# Fitting a nanobody to a helical face of a tail assembly chaperone

How do you grip a surface where exposed hydrophobic side chains sit right beside charged ones? Covering the greasy parts is favorable, but any charge buried along the way needs a partner to replace the water it loses. That was the problem posed by this mostly helical site on a tail assembly chaperone from Caudoviricetes, the tailed phages. Every structure and binding effect described here came from computation, not experiment.

Target sequence: MSRNIENDHPFTQDEIDYLLSRSGGEAIVKANRRDFPEKTEASKDEGHKESHSAELDPDIVEFVKGLEKGAVDAELEKLEIETQATELKEKKLELAKALQAKRDAE

Starting nanobody: QVQLQESGGGLVQPGGSLRLSCAASGSISYFSLMGWYRQAPGKQRELVAAISSSRFTLYADSVKGRFTISRDNAKNTVYLQMNSLKPEDTAVYYCTAYDSTTDELYWGQGTQVTVSS

Structure prediction before any mutation:
Amino acid sequence: MSRNIENDHPFTQDEIDYLLSRSGGEAIVKANRRDFPEKTEASKDEGHKESHSAELDPDIVEFVKGLEKGAVDAELEKLEIETQATELKEKKLELAKALQAKRDAE
Amino acid sequence: QVQLQESGGGLVQPGGSLRLSCAASGSISYFSLMGWYRQAPGKQRELVAAISSSRFTLYADSVKGRFTISRDNAKNTVYLQMNSLKPEDTAVYYCTAYDSTTDELYWGQGTQVTVSS
Repeated sequence: MSRNIENDHPFTQDEIDYLLSRSGGEAIVKANRRDFPEKTEASKDEGHKESHSAELDPDIVEFVKGLEKGAVDAELEKLEIETQATELKEKKLELAKALQAKRDAE
Repeated sequence: QVQLQESGGGLVQPGGSLRLSCAASGSISYFSLMGWYRQAPGKQRELVAAISSSRFTLYADSVKGRFTISRDNAKNTVYLQMNSLKPEDTAVYYCTAYDSTTDELYWGQGTQVTVSS
């Protein structure tokens, strides 16, 4: 029974990312934030998705979602972006930020 | 149940032009992203061009100024106008379509483009 995530601990960033990728997961994350409000550097209060996704152009975010992993990696390499991220969703977030910055500078 | 049908590939001389088309069929009305990848023998598949439903575009540097991507959202069809073709553009070209509601990326079977004297 993989990916059964119980609301009995402050969620990690990986758990938050998983839940936010699914229908209805936002409500579960919100409940976890309510129940564990004062902690968790690795979870909700410092979540990249809440902070960064709200400021990105949705068209660019949706654009990078549709790219194959190899294309995401190639674009990050072409833009000389070094990332510690190993998961595709995090790489796509970094690429979306970079594409938006490039468009804004042009 | 989404199927992508590509057309327009073939053999062309250097400096020539081809227009690729790709129509998506199935129960889905929209794709948030459509695009073209290519793979030459012995090389990794690479993105050539992609276009969002709002018409934001990205091109590989090697094709900028020569290739133009466009789409007809009502027909779920993406096009690639390829001008000033070079031998290094020789590859199998694959159409893609991305459904953001299911997080599914669909691939066509590929169409061969050969640029040779």

Numbering is sequential along each chain rather than following an antibody scheme, and all mutations are in the binder.

At the start, the binder's L33, A50, F56 and L58 gathered around the target's F63. CDR3 lay against the target's E62, K65 and G66, while the framework residues R45 and D61 formed salt bridges with the target's E68 and K78, respectively. This design was the first lead, and each later one was built on and compared with the current lead.

## Design 1: S100M

Owing to S100M, the predicted complex weakened. In CDR3, serine had both touched and hydrogen-bonded to the target's E62. Methionine kept the contact but had no hydroxyl to offer, and the pose shifted. A longer, nonpolar side chain was probably a poor neighbor for that carboxylate. The mutation was dropped.

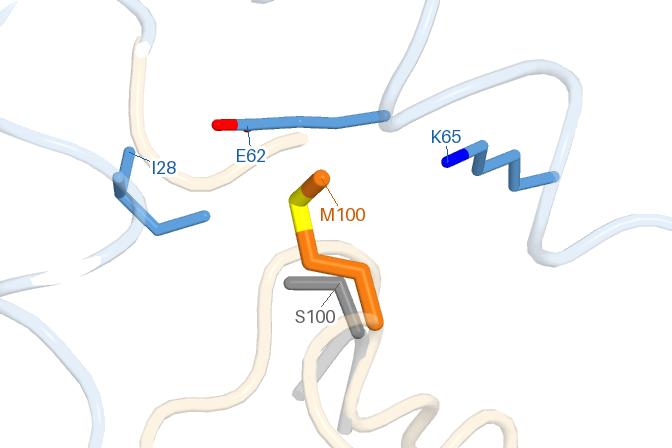
S100M near the target's I28, E62 and K65, with the old binder laid onto the new pose (old side chain gray, new one orange, target residues blue). The close-ups each come from a single predicted structure, whose polar contacts are dashed; the discussion ignores those that don't recur across predictions.

## Design 2: L33Y+F56V

Relative to the current lead, L33Y+F56V made the predicted interaction far weaker. L33 in CDR1 had rested against the target's F63, G66 and L67, and F56 in CDR2 against its I60, F63 and R103. The variant could not be placed reliably. Tyrosine may have crowded one spot while valine underfilled the other, but their effects could not be separated. Neither was kept.

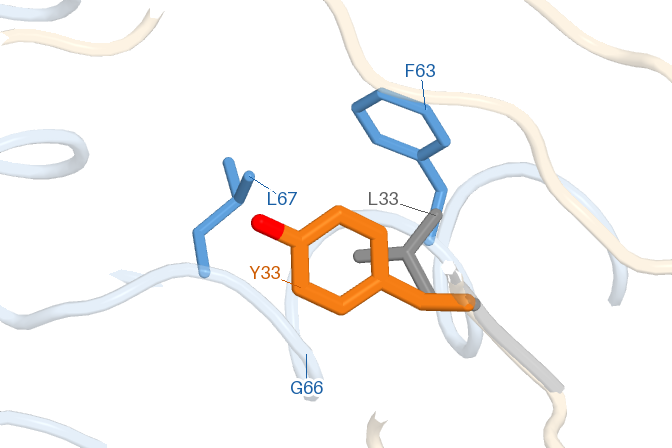
L33Y beside the target's F63, G66 and L67, with the variant laid onto the earlier pose.

## Design 3: S100R

Introduced into the current lead, S100R produced essentially no net change in predicted binding. Like methionine, arginine touched the target's E62 without the serine's hydrogen bond, so that bond appeared dispensable. Positive charge near the glutamate may have compensated, although no salt bridge was seen. The lead kept its serine.

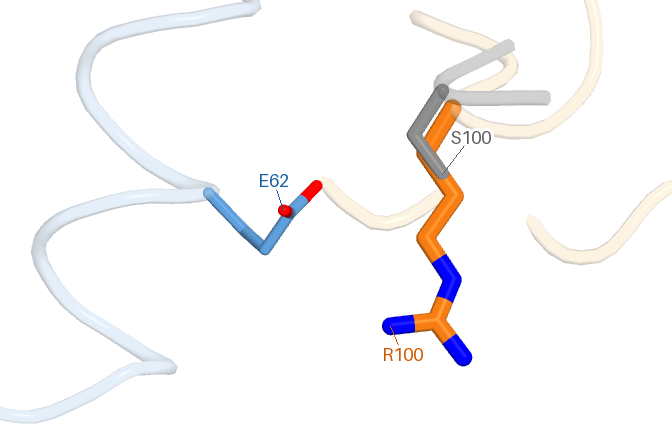
S100R next to the target's E62.

## Design 4: F56D

With F56D, the binder was expected to bind far worse. The ring that had covered the target's I60, F63 and R103 became a short carboxylate, and no dependable pose emerged. Aspartate could in principle pair with the target's R103, but the loss of hydrophobic cover probably mattered much more. F56 stayed.

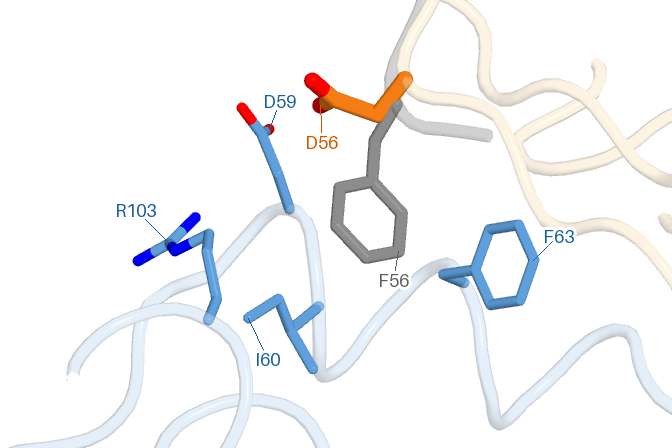
F56D among the target's D59, I60, F63 and R103, with the variant laid onto the earlier pose.

## Design 5: Y98E

Once Y98E was present, the binder's modelled hold loosened greatly. The CDR3 tyrosine had lain over the target's K65 and G66, whereas the glutamate variant had no trustworthy placement. Glycine leaves a flat patch that suits a ring. An acid would cover it poorly and might also be repelled by the target's nearby E62. The lead was unchanged.

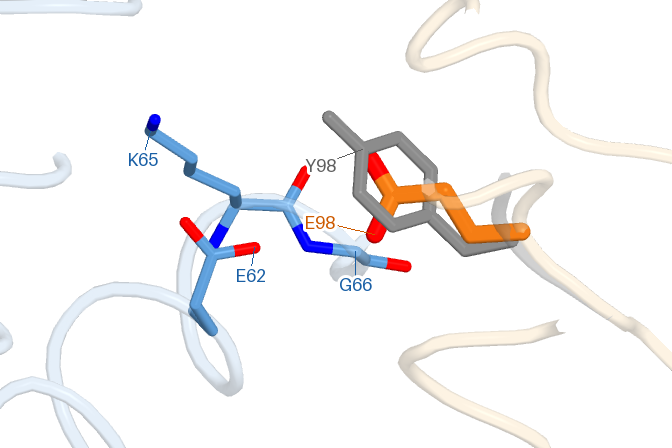
Y98E near the target's E62, K65 and G66, with the variant laid onto the earlier pose.

## Design 6: Y98D

Y98D weakened the computed complex. Again the ring over the target's K65 and G66 was gone and the pose was uncertain, suggesting that a neighboring lysine was not enough to make an acid welcome. The contacts did not explain why aspartate cost less than glutamate. It too was discarded.

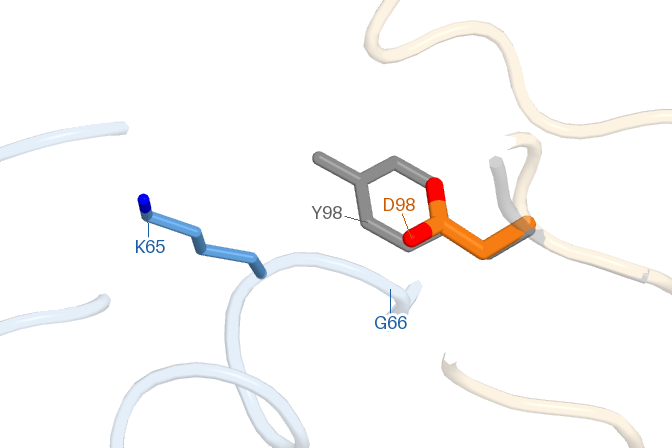
Y98D by the target's K65 and G66, with the variant laid onto the earlier pose.

## Design 7: L33I+S100T

Compared with the current lead, L33I+S100T made the predicted interaction weaker. The binder's L33 had met the target's F63, G66 and L67, and its S100 had bonded to the target's E62. The new arrangement was too uncertain to read. Both substitutions look conservative, but each adds a branch close to the backbone, which can disturb a snug fit. The pair was not retained.

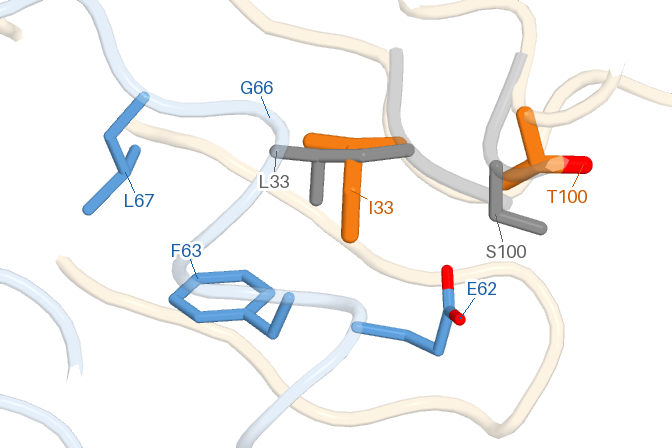
L33I+S100T with the target's E62, F63, G66 and L67.

## Design 8: T57F+L105D

Added to the current lead, T57F+L105D produced a large loss in predicted binding. T57 in CDR2 had only grazed the target's F63, as had L105 in CDR3 its G66, yet the variant found no convincing pose. Such light contacts did not explain the loss. New bulk, new charge or altered loop shape could have been responsible, and both mutations were dropped.

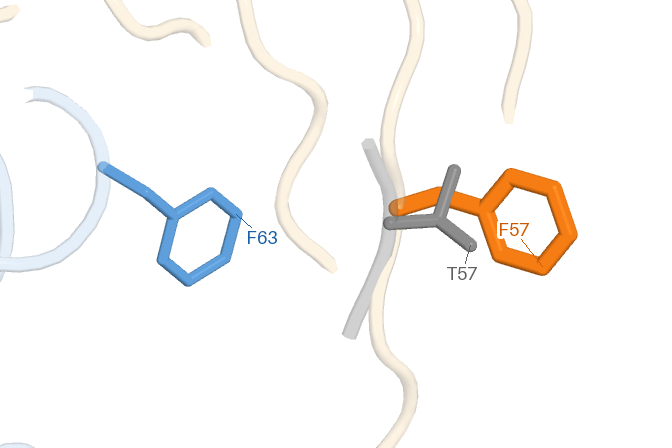
T57F near the target's F63, with the variant laid onto the earlier pose.

## Design 9: L33I

With L33I alone, the binder was predicted to bind worse. Leucine had reached the target's F63, G66 and L67, but isoleucine met its E62 and F63 instead. The pose shifted, and the binder's D61 lost its salt bridge to the target's K78. Since the two side chains are isomers, shape was the likely issue. Leucine remained.

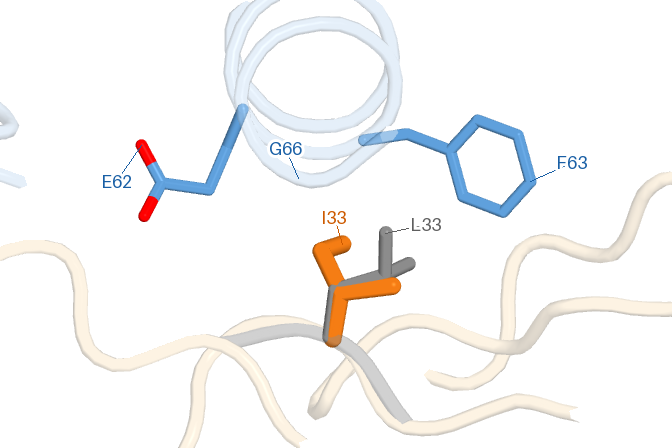
L33I with the target's E62, F63 and G66, the old binder laid onto the new pose.

## Design 10: S32T+L33E

With S32T+L33E in place, the predicted grip loosened sharply. In CDR1, S32 had just brushed the target's E62, while L33 had covered its F63, G66 and L67. No reliable pose remained. Putting a carboxylate on that nonpolar patch was the likelier problem, though the threonine's share was unknown. Neither went forward.

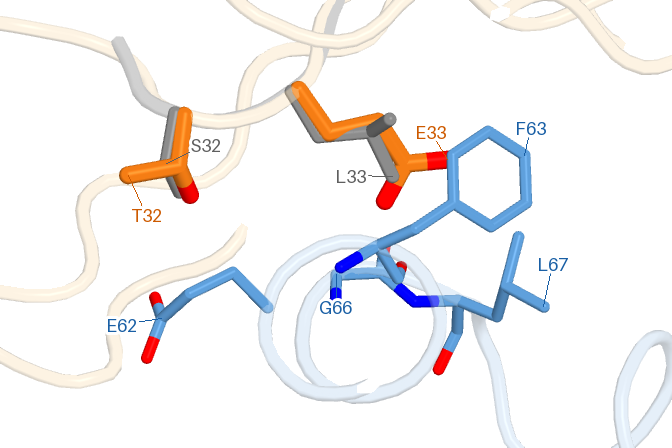
S32T+L33E near the target's E62, F63, G66 and L67, with the variant laid onto the earlier pose.

## Design 11: Y98Q

As a result of Y98Q, the modelled complex weakened. Glutamine still touched the target's G66, but traded tyrosine's packing against the target's K65 for a hydrogen bond to that residue's backbone. Elsewhere, the binder's S53 gained hydrogen bonds to the target's E62 while its S100 lost one. The binder's D103 formed a salt bridge with the target's K65, and its K64 moved clear of the like-charged target K102.

Those polar gains apparently did not make up for the ring, which also fits the results with both acids. Y98 stayed.

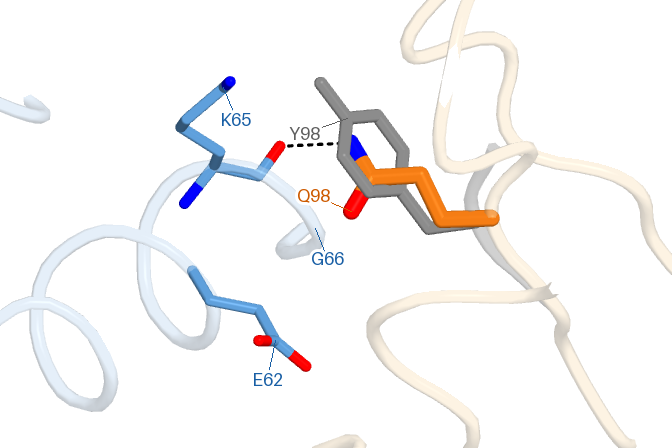
Y98Q with the target's E62, K65 and G66, the old binder laid onto the new pose.

## Design 12: S52F

Against the current lead, S52F made the computed interaction much weaker. This CDR2 serine had made only glancing contact with the target's F63, and the phenylalanine variant could not be positioned with confidence. A light contact need not mean spare room, and the ring probably did not fit. It was set aside.

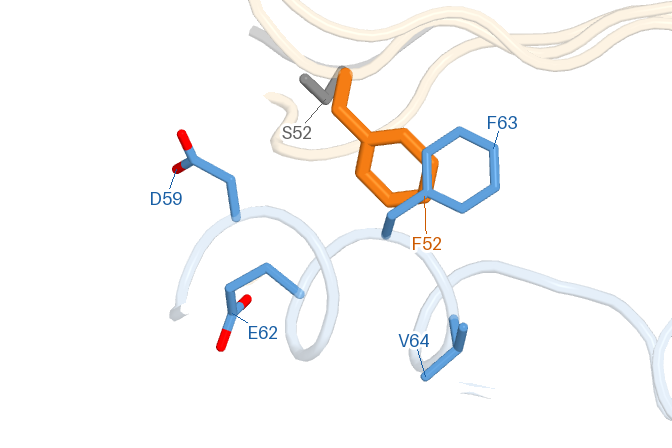
S52F near the target's D59, E62, F63 and V64, with the variant laid onto the earlier pose.

## Design 13: Y30R+S54R

Brought into the current lead, Y30R+S54R produced a gain in predicted binding. Position 30 in CDR1 had no persistent target contact before or after. In CDR2, serine's hydrogen bond to the target's D59 gave way to arginine lying against that residue. Extra positive charge plausibly suited this acidic stretch, but neither mutation was tested alone. The pair became the current lead.

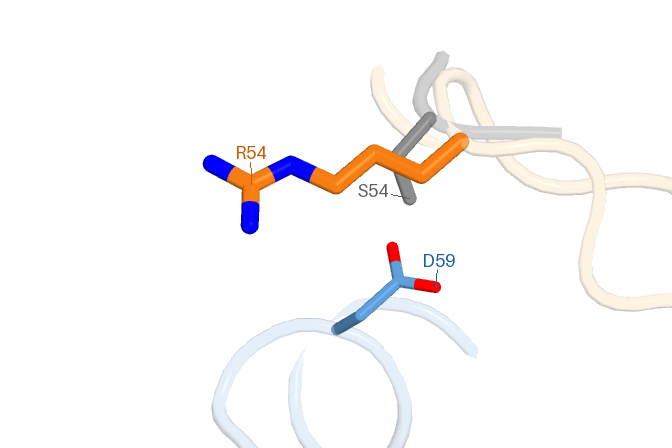
S54R beside the target's D59.

## Design 14: S53R

With S53R, the binder was expected to bind better. The CDR2 serine had made no lasting target contact, whereas the arginine was linked to the target's D59 by a backbone hydrogen bond. The binder's S32 also settled against the target's E62 and bonded to its backbone, and the binder's L33 picked up contact with the target's L67. Better loop seating may therefore have mattered as much as charge. S53R was carried forward.

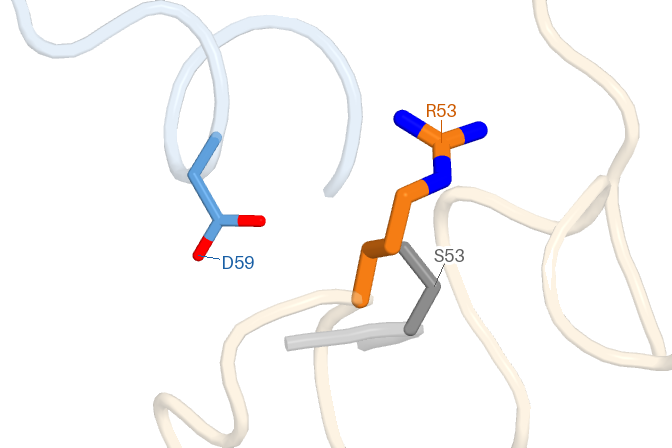
S53R beside the target's D59.

## Design 15: F56D+L58K

With F56D+L58K present, the modelled hold slackened greatly. In the current lead, F56 covered the target's I60, F63, L99 and R103, and L58 lay against its F63 and E75. Charging both CDR2 positions left no credible pose. Lysine might have paired with the target's E75, but F56D had already caused a large predicted loss alone, so little could be learned about L58K. Both were dropped.

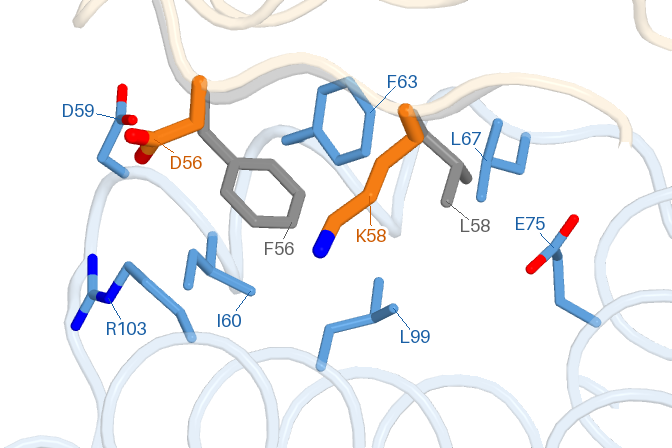
F56D+L58K near the target's I60, F63, E75, L99 and R103, with the variant laid onto the earlier pose.

## Design 16: L105N

Owing to L105N, the predicted complex strengthened. Asparagine skimmed the target's G66 just as leucine had. Meanwhile, the binder's Y37 lost contact with the target's A71, and its R54 lost a salt bridge it had been making with the target's D57. These contacts did not explain the gain, though a neutral polar residue may suit this edge of CDR3. L105N joined the current lead.

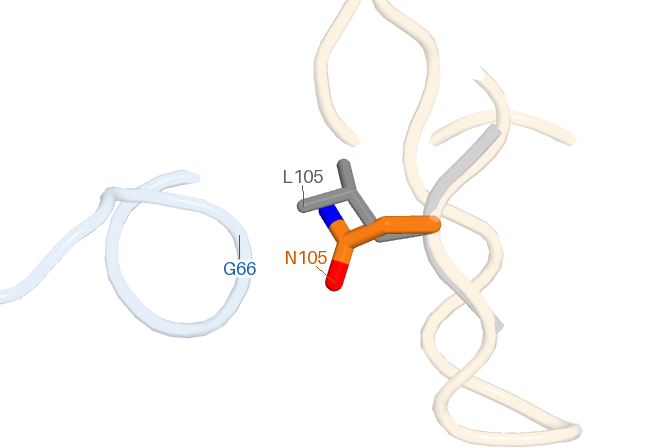
L105N near the target's G66, with the old binder laid onto the new pose.

## Design 17: S32A+F56L

Relative to the current lead, S32A+F56L left the predicted interaction about as strong. Alanine still touched the target's E62 but lost the hydrogen bond to its backbone. Leucine kept the target's I60 and F63 while giving up its L99 and R103. New salt bridges, from the binder's R53 to the target's E62 and from its R54 to the target's D57, may have offset those losses. Unlike aspartate, leucine preserved the hydrophobic contact, but the pair was not adopted.

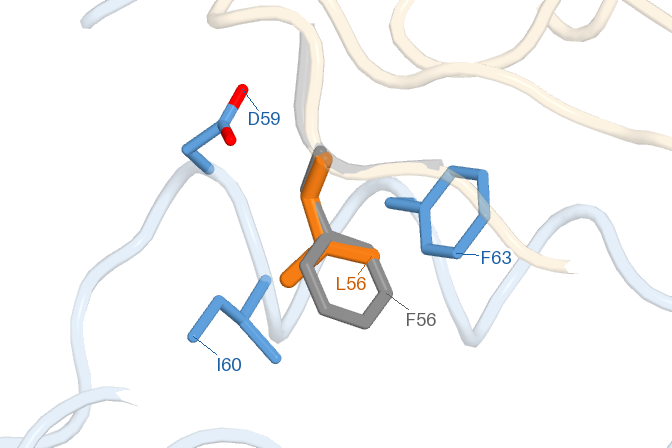
F56L near the target's D59, I60 and F63, with the old binder laid onto the new pose.

## Design 18: I51Q

Introduced into the current lead, I51Q made no appreciable difference to computed binding. Either side chain at this CDR2 position only brushed the target's F63, so its polarity probably mattered little to the interface. The binder's Y37 regained contact with the target's A71 without evident benefit. The lead kept isoleucine.

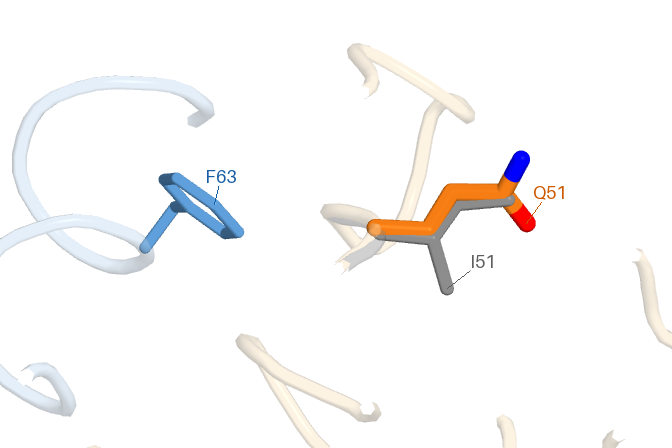
I51Q near the target's F63.

## The resulting binder

The best overall was design 16, carrying Y30R+S53R+S54R+L105N. It was predicted to bind far better than the starting nanobody, with a confidently modelled interface.

Final sequence: QVQLQESGGGLVQPGGSLRLSCAASGSISRFSLMGWYRQAPGKQRELVAAISRRRFTLYADSVKGRFTISRDNAKNTVYLQMNSLKPEDTAVYYCTAYDSTTDENYWGQGTQVTVSS

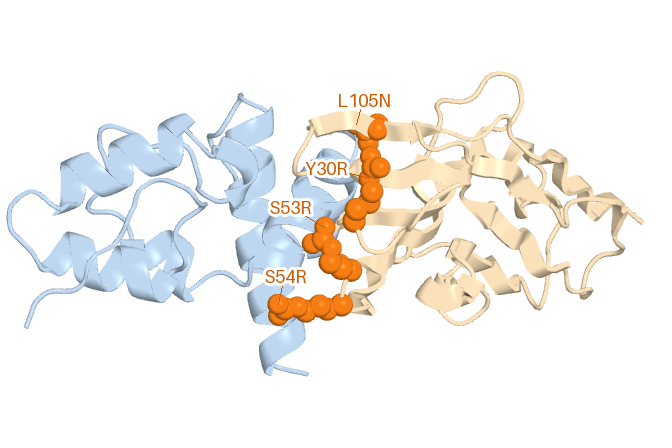
The whole final complex, with the target pale blue, the binder pale orange and side chains that differ from the start as orange spheres.

## What this target wants

The predictions favored keeping a well-fitted hydrophobic center around the target's F63, supplied by the binder's L33, A50, F56 and L58. Position 33 preferred leucine even to isoleucine. Position 56 appeared to need a sizeable nonpolar side chain, with leucine tolerated alongside S32A. Tyrosine at binder position 98 beat every replacement tried over the target's K65 and G66, and position 52 did better with serine than with a bulky ring.

At the rim, the predictions favored arginine at binder position 53 near the target's D59, the arginine pair at 30 and 54, and asparagine at 105. Serine or arginine suited binder position 100 beside the target's E62 better than methionine did. The framework contacts, from Y37, R45 and W107 to the target's E68 and from D61 to its K78, were present in the final model but never tested by mutation.

The changes to avoid, on these predictions, were acids at binder positions 56 and 98 and probably 33, extra bulk at 52, and giving up close-fitting nonpolar contact at the center in exchange for more polar bonds.